Reading a minibinder interface through its mutants

The target is a YdhG-like domain-containing protein from Micrococcaceae.

Target sequence: MDQGLVLLEEIRALPTPLEESIKWRNPYFDYNGAVVKWYVAKAWLNVYFYKGYLLEDSEGLFEQTDDLRIRTVKITQARPLDRVSFAALLDAAVQLNTPGG

Starting minibinder sequence: SNVSRRELTDLFEQVRAALLRLQRKFPDDDDFSALKLQYKDLHQSFEAGNISYDDTFEEIIMIILQVRDFQNQ

The two are predicted to dock like this:
């Protein structure tokens, strides 16, 4: 299964549609500001969460990092997307940009 | 903005130095070549004034994280 297609299915399954665009040669997904960005390589796909520091990562999807704000989910053939846990993180990220709460 | 032009210029210079070192390890790697193009495009837009300092900072941080992926291979 193409992991990029699986990621698109999860993003497009959200109740809130995200704005999709290509910036700096990479896919960006926005809702009232930045939500996630991808980096697509041959052997891995990274999803960068712009406000990842504000999210509860109960299932340990985020890579270790020294960065104060950005969190990364790395997807490889050996570590494919955990769709249930990822969908929960993605929904929480969208809610951070949702007015009124 | 919370970031100055000098701080951004310093970050661009640090990334450029890291990319030059990585070129030795990845001279024919298509993924690394794409990262260099991302850097080039961002740097040119910053120099031209086509992107805000805050947006530039967010994007250069993304490139730094991507550089770390190659450094750790």
């Amino acid at each position: 299964m193409d992991q990029g297609l699986v990621l698109l299915e999860e993003i497009r399954a959200l109740p809130t549609p995200l704005e999709e665009s290509i910036k700096w040669r990479n896919p960006y997904f926005d809702y009232n500001g930045a939500v996630v960005k991808w980096y697509v390589a041959k052997a891995w796909l990274n999803v960068y969460f712009y406000k990842g520091y504000l999210l509860e990562d109960s299932e340990g999807l985020f890579e270790q990092t020294d960065d104060l704000r950005i969190r990364t989910v790395k997807i490889t053939q050996a570590r494919p997307l955990d769709r249930v846990s990822f969908a929960a993180l993605l929904d929480a990220a969208v809610q951070l940009n949702t007015p009124g709460g | 903005s919370n970031v100055s032009r000098r701080e951004l210029t310093d970050l661009f210079e640090q990334v450029r130095a890291a990319l030059l070192r990585l070129q030795r390890k990845f001279p024919d790697d298509d993924d690394f070549s794409a990262l260099k193009l991302q850097y080039k495009d961002l740097h040119q837009s910053f120099e031209a004034g086509n992107i805000s300092y805050d947006d530039t900072f967010e994007e250069i941080i993304m490139i730094i994280l991507q550089v770390r992926d190659f450094q750790n291979q």

All structures and binding effects described here are computed, and none has been measured.

1. The template, meaning the best binder so far, is at first the starting design. True or false: swapping its arginine 68 to lysine is predicted to boost affinity for the target? Result: False; predicted affinity falls steeply. Arg68, on the binder's third helix, only grazes the target's Asp66, yet the mutant cannot be placed reliably on the target. Lysine keeps the positive charge, and so faint a contact does not explain the loss. The template stays.

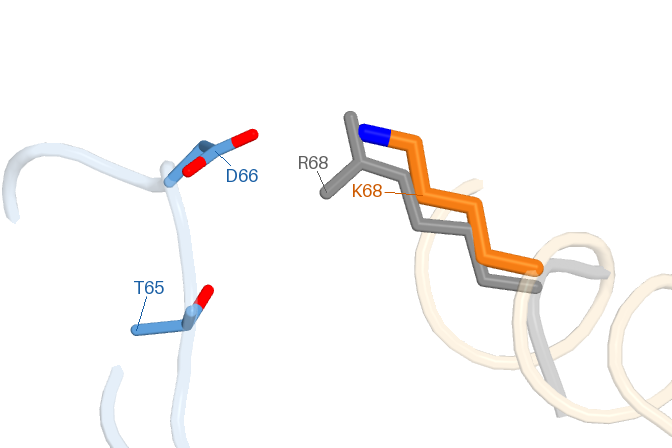
Arginine 68 to lysine, laid onto the template's pose near target Thr65 and Asp66, with the old side chain gray, the new one orange and target residues blue. In every panel, a dashed line is a polar contact in that particular model; the text counts only contacts that most of the models share.

2. Would leucine 35 to isoleucine, together with glutamate 59 to asparagine, change modelled binding? Result: Yes, it becomes far weaker, with no dependable pose. Leu35, on the binder's second helix, just brushes target Tyr39. Glu59, on the third, rests against target Trp24 and Tyr28 and hydrogen-bonds to Tyr28 and Tyr50. Shorter, uncharged asparagine may not reach those hydroxyls, though either swap could be responsible. Neither is kept.

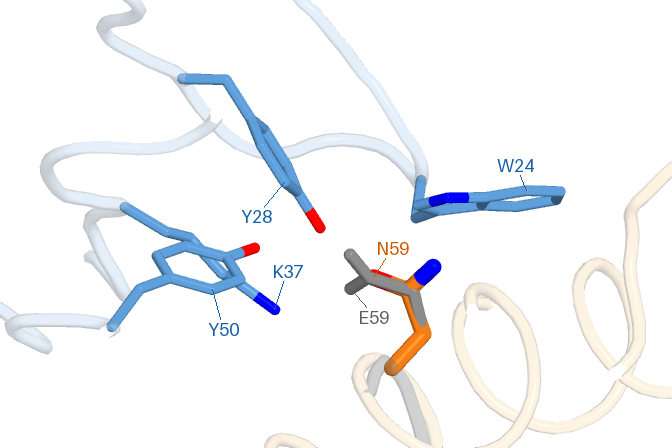
Glutamate 59 to asparagine, laid onto the template's pose near target Trp24, Tyr28, Lys37 and Tyr50.

3. Does aspartate 31 to glycine make the computed association less stable? Result: Yes, it becomes less stable. Asp31, on the second helix, lies against target Ala41 and Lys42, with backbone-mediated hydrogen bonds to Tyr39 and Lys42. The mutant docks differently, leaving Gly31 only a glancing contact with target Tyr50. Removing the side chain and loosening the helix probably undoes an anchor. The template stands.

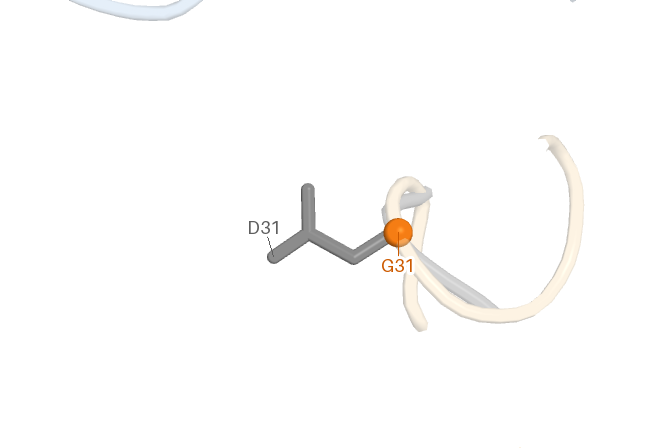
Aspartate 31 to glycine, with the template laid onto the mutant's pose and no target residue near enough to draw.

4. In which direction do glutamine 38 to histidine and arginine 68 to lysine together shift predicted affinity? Result: Neither; it is likely unchanged. His38, on the second helix, still touches target Trp24 but lacks glutamine's hydrogen bond to Asn26. Lys68 forms a salt bridge with target Asp66, while binder Ser45 leaves Trp24. The contacts do not explain why Lys68 is tolerated here after faring so poorly alone. The pair is set aside.

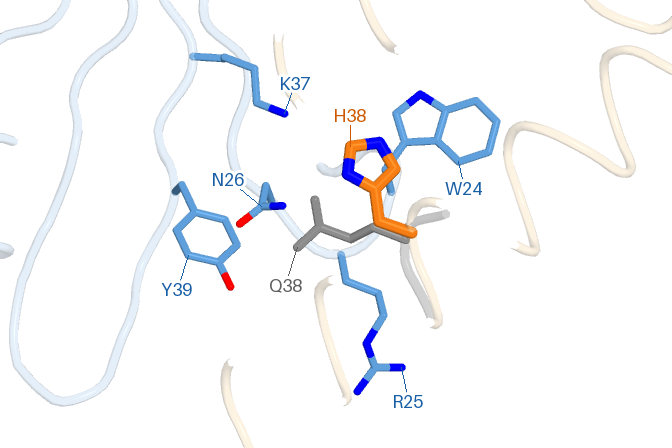
Glutamine 38 to histidine beside target Trp24, Arg25, Asn26, Lys37 and Tyr39.

5. Does glutamate 59 to arginine, paired with arginine 68 to leucine, reduce predicted affinity? Result: Yes, it seems to drop sharply, and no trustworthy pose emerges. Arginine would replace the acid that bonds to target Tyr28 and Tyr50 with a positive charge near target Lys37, a plausible mismatch. However, changing binder Arg68 alone has already been costly, so the blame cannot be assigned. Both swaps are dropped.

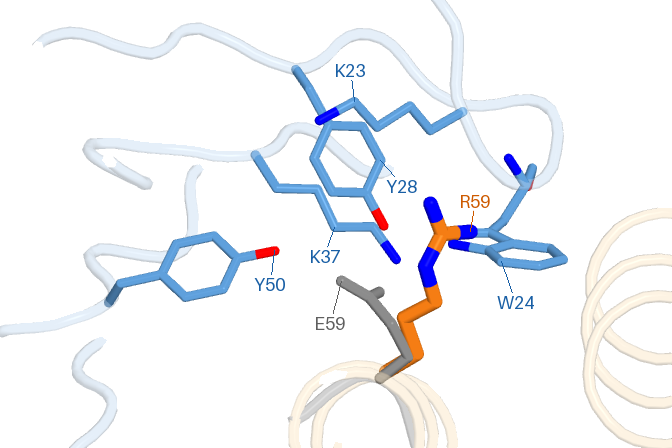
Glutamate 59 to arginine, laid onto the template's pose near target Lys23, Trp24, Tyr28, Lys37 and Tyr50.

6. True or false: methionine 62 to leucine plus leucine 65 to phenylalanine would raise computed affinity? Result: False; it stays level. On the third helix, Leu62 keeps methionine's contacts with target Lys37, Tyr48 and Ile70 but misses Tyr50. Phe65 retains target Tyr48 and Ile70 and also reaches Asp67. Binder Asp69 gains a hydrogen bond to target Trp44, while binder Gln66 leaves Tyr48. This patch appears to accept different nonpolar shapes. The template is unchanged.

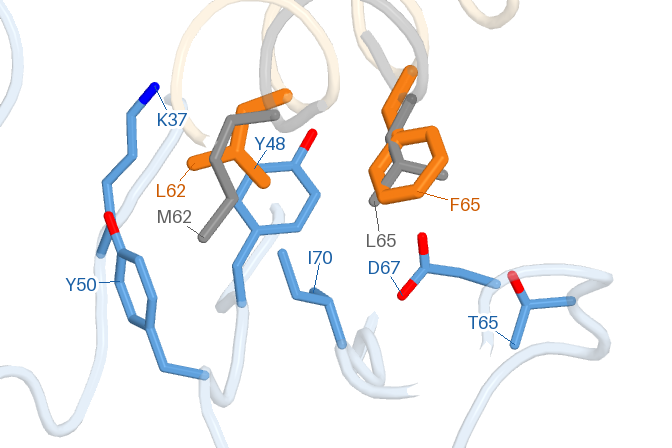
Methionine 62 to leucine and leucine 65 to phenylalanine, with target Lys37, Tyr48, Tyr50, Asp67 and Ile70.

7. Would glutamate 58 to leucine alter how the binder is expected to bind? Result: Yes, it is expected to bind more strongly. Both side chains lie against target Tyr50 from the third helix. With the partner unchanged, the likely benefit is chemical: leucine covers an aromatic ring without the cost of drawing a charge out of water. This mutant becomes the template.

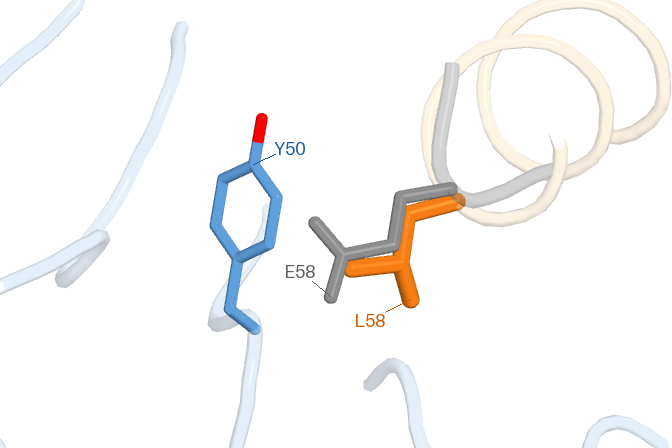
Glutamate 58 to leucine beside target Tyr50.

8. Does glutamine 66 to lysine destabilize the modelled complex? Result: Yes, greatly, and the binder's placement becomes uncertain. Gln66, on the third helix, nestles against target Tyr39 and Tyr48. Lysine would bring a positive charge into this sheltered spot, close to target Lys37, so burial and repulsion may both count against it. Gln66 stays.

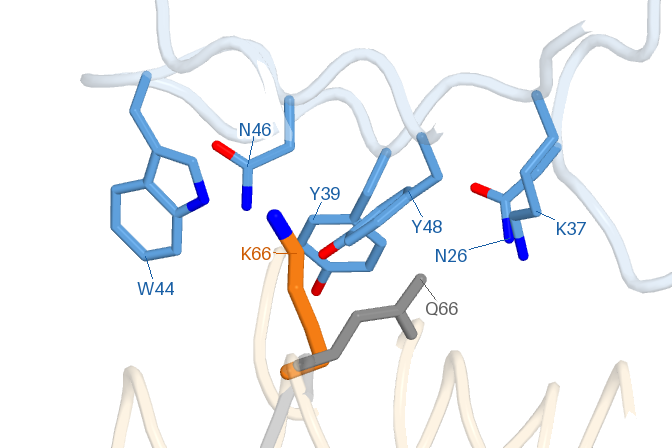
Glutamine 66 to lysine, laid onto the template's pose near target Lys37, Tyr39, Trp44 and Tyr48.

9. Which way does aspartate 41 to asparagine move predicted affinity? Result: Downward, likely by a lot. Asp41, on the second helix, touches target Trp24 and forms a salt bridge with Arg25. Asparagine keeps the ring contact but loses the bridge. Binder Ser45 and Ile51 also leave Trp24, and binder Asp31 leaves Lys42. New contacts from the third helix to target Ile70 and Lys37 do not compensate. As the two side chains are similar in shape, charge is probably what matters. Asp41 is retained.

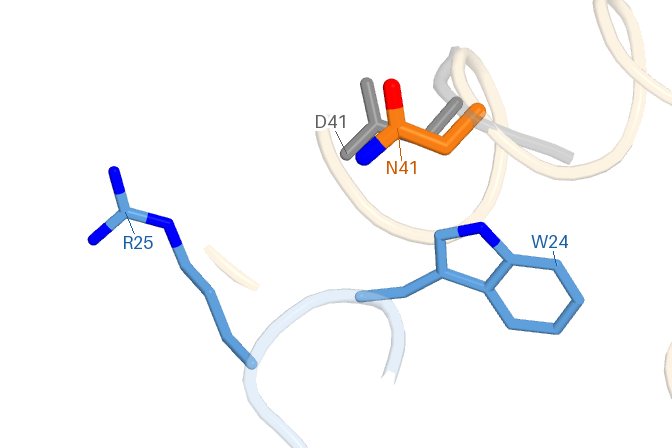
Aspartate 41 to asparagine beside target Trp24 and Arg25.

10. Does methionine 62 to proline lower computed affinity? Result: No, it seems to increase. Pro62 keeps target Lys37, Tyr48 and Ile70 but gives up Tyr50, and binder Leu65 leaves Ile70. Meanwhile, binder Glu59 settles against Tyr50, Ile61 meets Ile70, and Gln66 hydrogen-bonds to Tyr48. Proline usually disrupts helices, but here its compact ring or a small bend may seat the neighbours better. Pro62 joins the template.

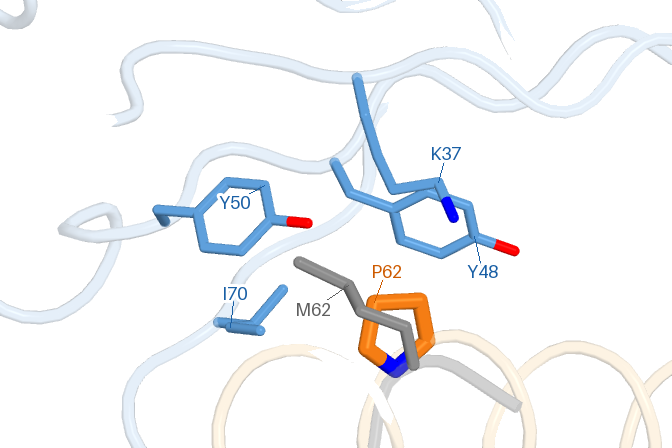
Methionine 62 to proline among target Lys37, Tyr48, Tyr50 and Ile70.

11. True or false: aspartate 41 to threonine with arginine 68 to lysine would improve predicted affinity? Result: False; it plunges, leaving no credible pose. Threonine cannot reproduce Asp41's salt bridge to target Arg25, which fits the asparagine result. Binder Arg68 has no consistent target contact in this template, but lysine there has been harmful before and may contribute. Neither swap is adopted.

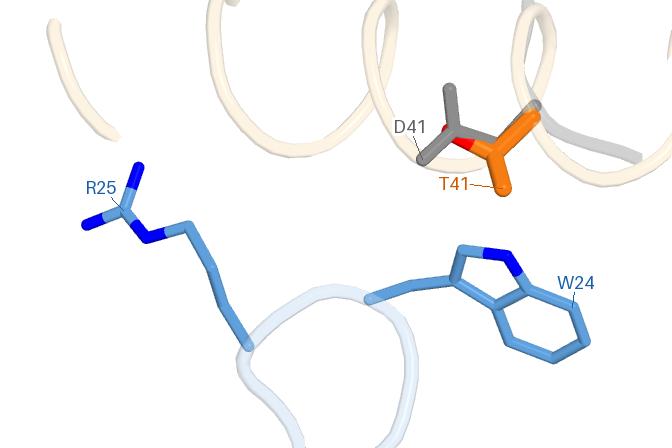
Aspartate 41 to threonine near target Trp24 and Arg25.

12. Would arginine 68 to proline make a difference to modelled binding? Result: Yes, it is much weaker, and the binder sits differently. Neither side chain holds a lasting contact with the target, so the cause may lie within the binder. A further proline could distort the end of the third helix, where binder Asp69 and Phe70 meet the target. Arg68 remains.

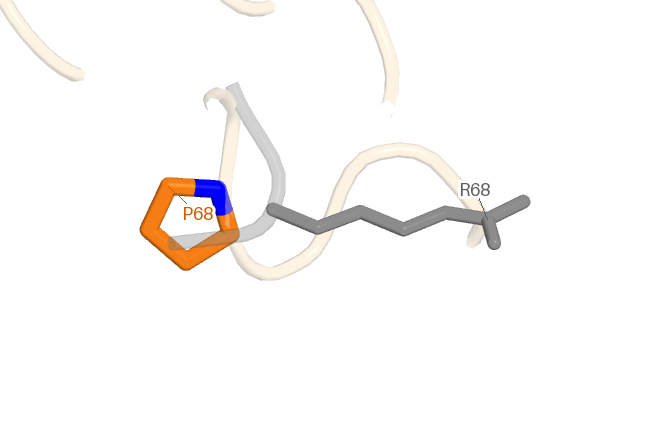
Arginine 68 to proline, with the template laid onto the mutant's pose and no target residue within drawing range.

13. Does leucine 65 to histidine make the predicted association less stable? Result: No, stability is about the same. Leu65 leans on target Tyr48. Histidine keeps that contact, adds Thr72, and hydrogen-bonds to Tyr48 and Glu63. Binder Gln38 and Asp41 also come against target Trp24 and Arg25, respectively. The new bonds may only repay the cost of taking a polar ring out of water. The template keeps Leu65.

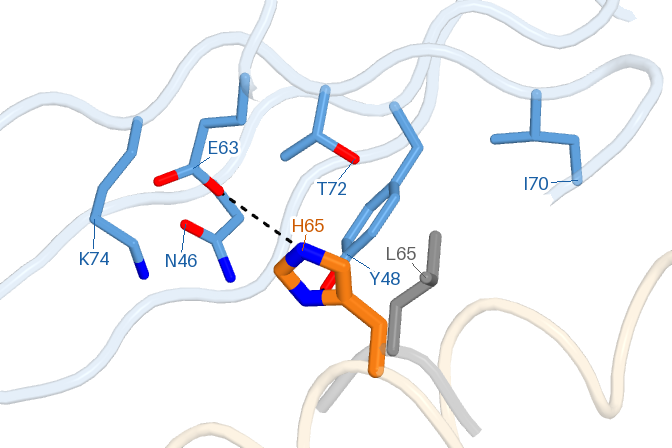
Leucine 65 to histidine among target Tyr48, Glu63, Ile70 and Thr72.

14. In which direction does glutamine 38 to glutamate shift expected affinity? Result: Upward; it likely rises. In this template, Gln38 hydrogen-bonds to target Asn26 and Lys37 and touches Tyr39. Glutamate keeps Asn26, turns the Lys37 bond into a salt bridge, and lies against Trp24 instead of Tyr39. Binder Phe70 picks up Tyr39, while binder Gln66 loses its hydrogen bond to Tyr48. Pairing with the lysine's charge is the probable gain. Glu38 is carried forward.

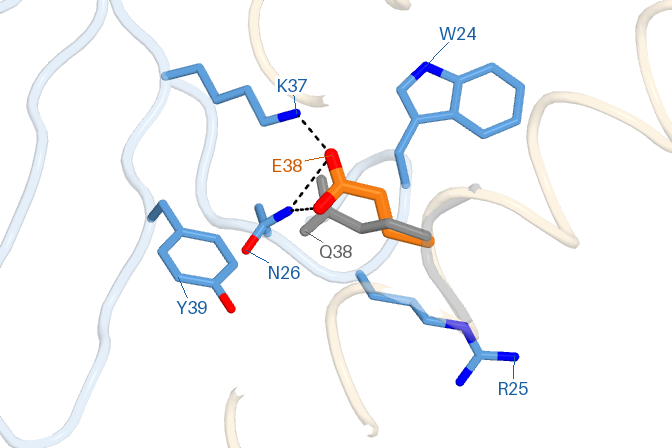
Glutamine 38 to glutamate beside target Trp24, Arg25, Asn26, Lys37 and Tyr39.

15. Do leucine 37 to tyrosine and phenylalanine 70 to tyrosine together reduce predicted affinity? Result: Yes, apparently by a wide margin, with no reliable docking. Leu37, on the second helix, rests on target Arg25, and Phe70, on the third, meets target Tyr39 and Trp44. Added bulk at the first site or a buried hydroxyl at the second might interfere, but the effects cannot be separated. Both are discarded.

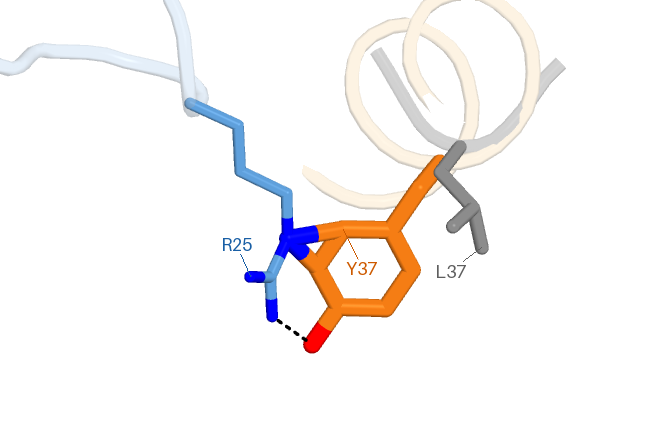
Leucine 37 to tyrosine near target Arg25.

16. True or false: leucine 65 to histidine, now in the template carrying Glu38, would boost computed affinity? Result: False; it goes down steeply. The binder adopts another pose, in which His65 touches target Trp24 rather than leucine's partner, Tyr48. The contacts do not reveal why a previously neutral swap now costs so much, but its effect evidently depends on the surrounding sequence. Leu65 stays.

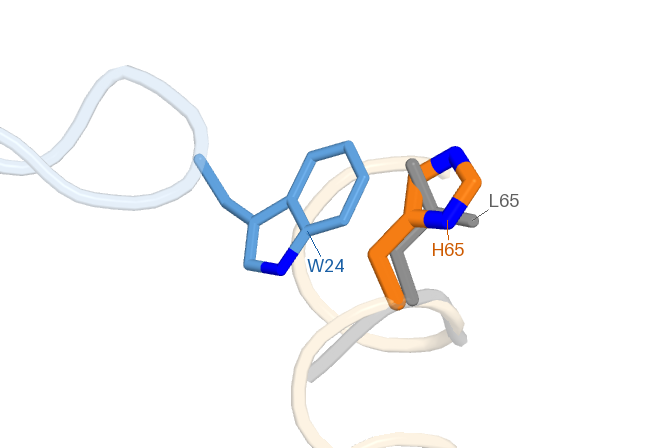
Leucine 65 to histidine near target Trp24, with the template laid onto the mutant's pose.

17. Would leucine 58 to serine change predicted binding? Result: Yes, it becomes far weaker. The pose shifts, and Ser58 has no persistent target contact where leucine covered Tyr50. Glutamate also reached that ring, so serine is probably too short, as well as lacking leucine's nonpolar surface. The template holds.

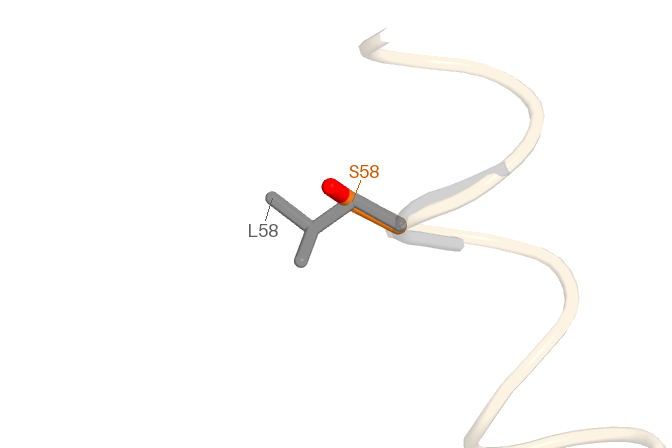
Leucine 58 to serine, with the template laid onto the mutant's pose and no target residue close enough to show.

18. Does glutamine 66 to leucine, combined with glutamine 73 to tyrosine, make the modelled association less stable? Result: No, it is roughly as stable. Leu66 keeps target Tyr39 and Tyr48, and Tyr73, at the binder's tail, keeps target Trp44. Binder Phe70 loses Tyr39, and binder Asp69 approaches the like-charged target Glu63. These drawbacks may cancel any benefit of the added nonpolar surface. The pair is not taken up.

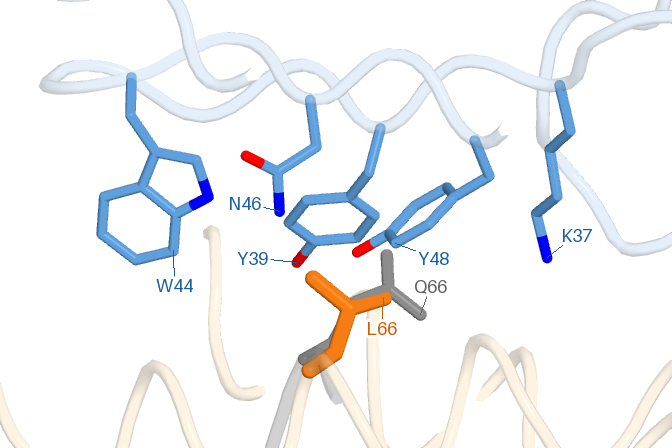
Glutamine 66 to leucine among target Lys37, Tyr39, Trp44, Asn46 and Tyr48.

19. Which way do lysine 40 to alanine and glutamine 66 to threonine shift predicted affinity? Result: Upward; it likely climbs. Thr66 still touches target Tyr39 and replaces glutamine's simple contact with Tyr48 by a hydrogen bond. Binder Leu35 also settles against Tyr39. Position 40, on the second helix, makes no regular target contact either way, though alanine favors helices and removes a positive charge. Either swap may help, and both enter the template.

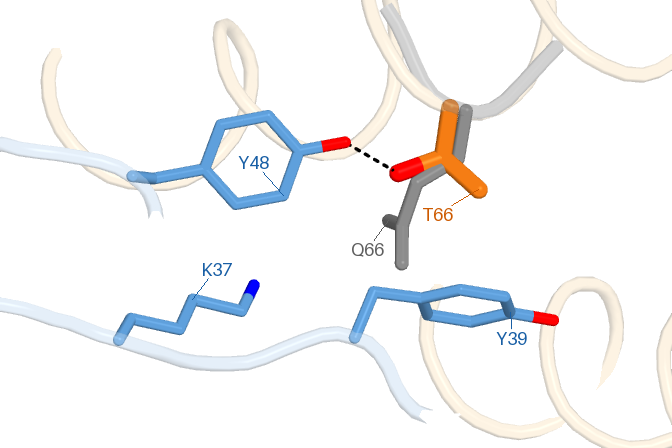
Glutamine 66 to threonine beside target Lys37, Tyr39 and Tyr48.

The best design overall carries glutamine 38 to glutamate, lysine 40 to alanine, glutamate 58 to leucine, methionine 62 to proline and glutamine 66 to threonine. It is predicted to bind far better than the starting design, and its interface is modelled with confidence.

Final sequence: SNVSRRELTDLFEQVRAALLRLQRKFPDDDDFSALKLEYADLHQSFEAGNISYDDTFLEIIPIILTVRDFQNQ

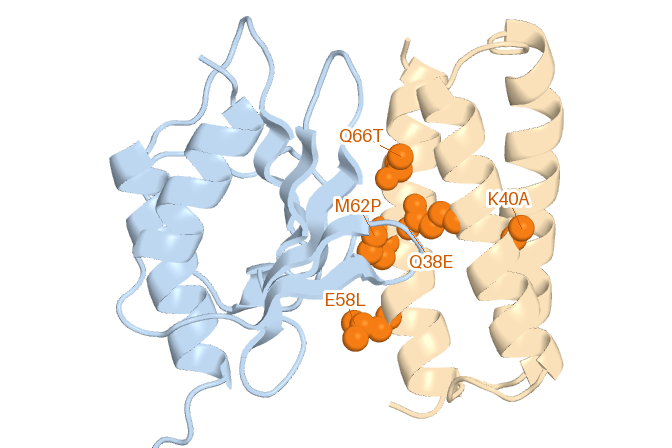
The whole final complex, with the target pale blue, the binder pale orange and side chains that differ from the start as orange spheres.

The predictions favor a binder that covers this target's aromatic residues and places acids beside its positive charges. On the second helix, they favor Asp41 opposite target Arg25, Glu38 opposite target Lys37 and Asn26, and Asp31 beside target Tyr39 to Lys42. Binder Leu42, Ser45 and Ile51 help enclose target Trp24.

On the third helix, they favor nonpolar Leu58 on target Tyr50, compact Pro62 against target Tyr48 and Ile70, and Leu65 on Tyr48. Position 66 appears to suit an uncharged side chain, with threonine able to bond to Tyr48. The best design also keeps Glu59 bonded to target Tyr28 and Tyr50, Asp69 paired with target Lys74, and Phe70 against target Tyr39 and Trp44, although no single swap tests these.

The predictions argue against neutralizing binder position 41, or using glycine at 31, serine at 58, lysine at 66, proline at 68, or histidine at 65 alongside Glu38. They also favor leaving binder Arg68 in place: it forms a salt bridge with target Asp66 in the final model, and no mutant replacing it improves on its template.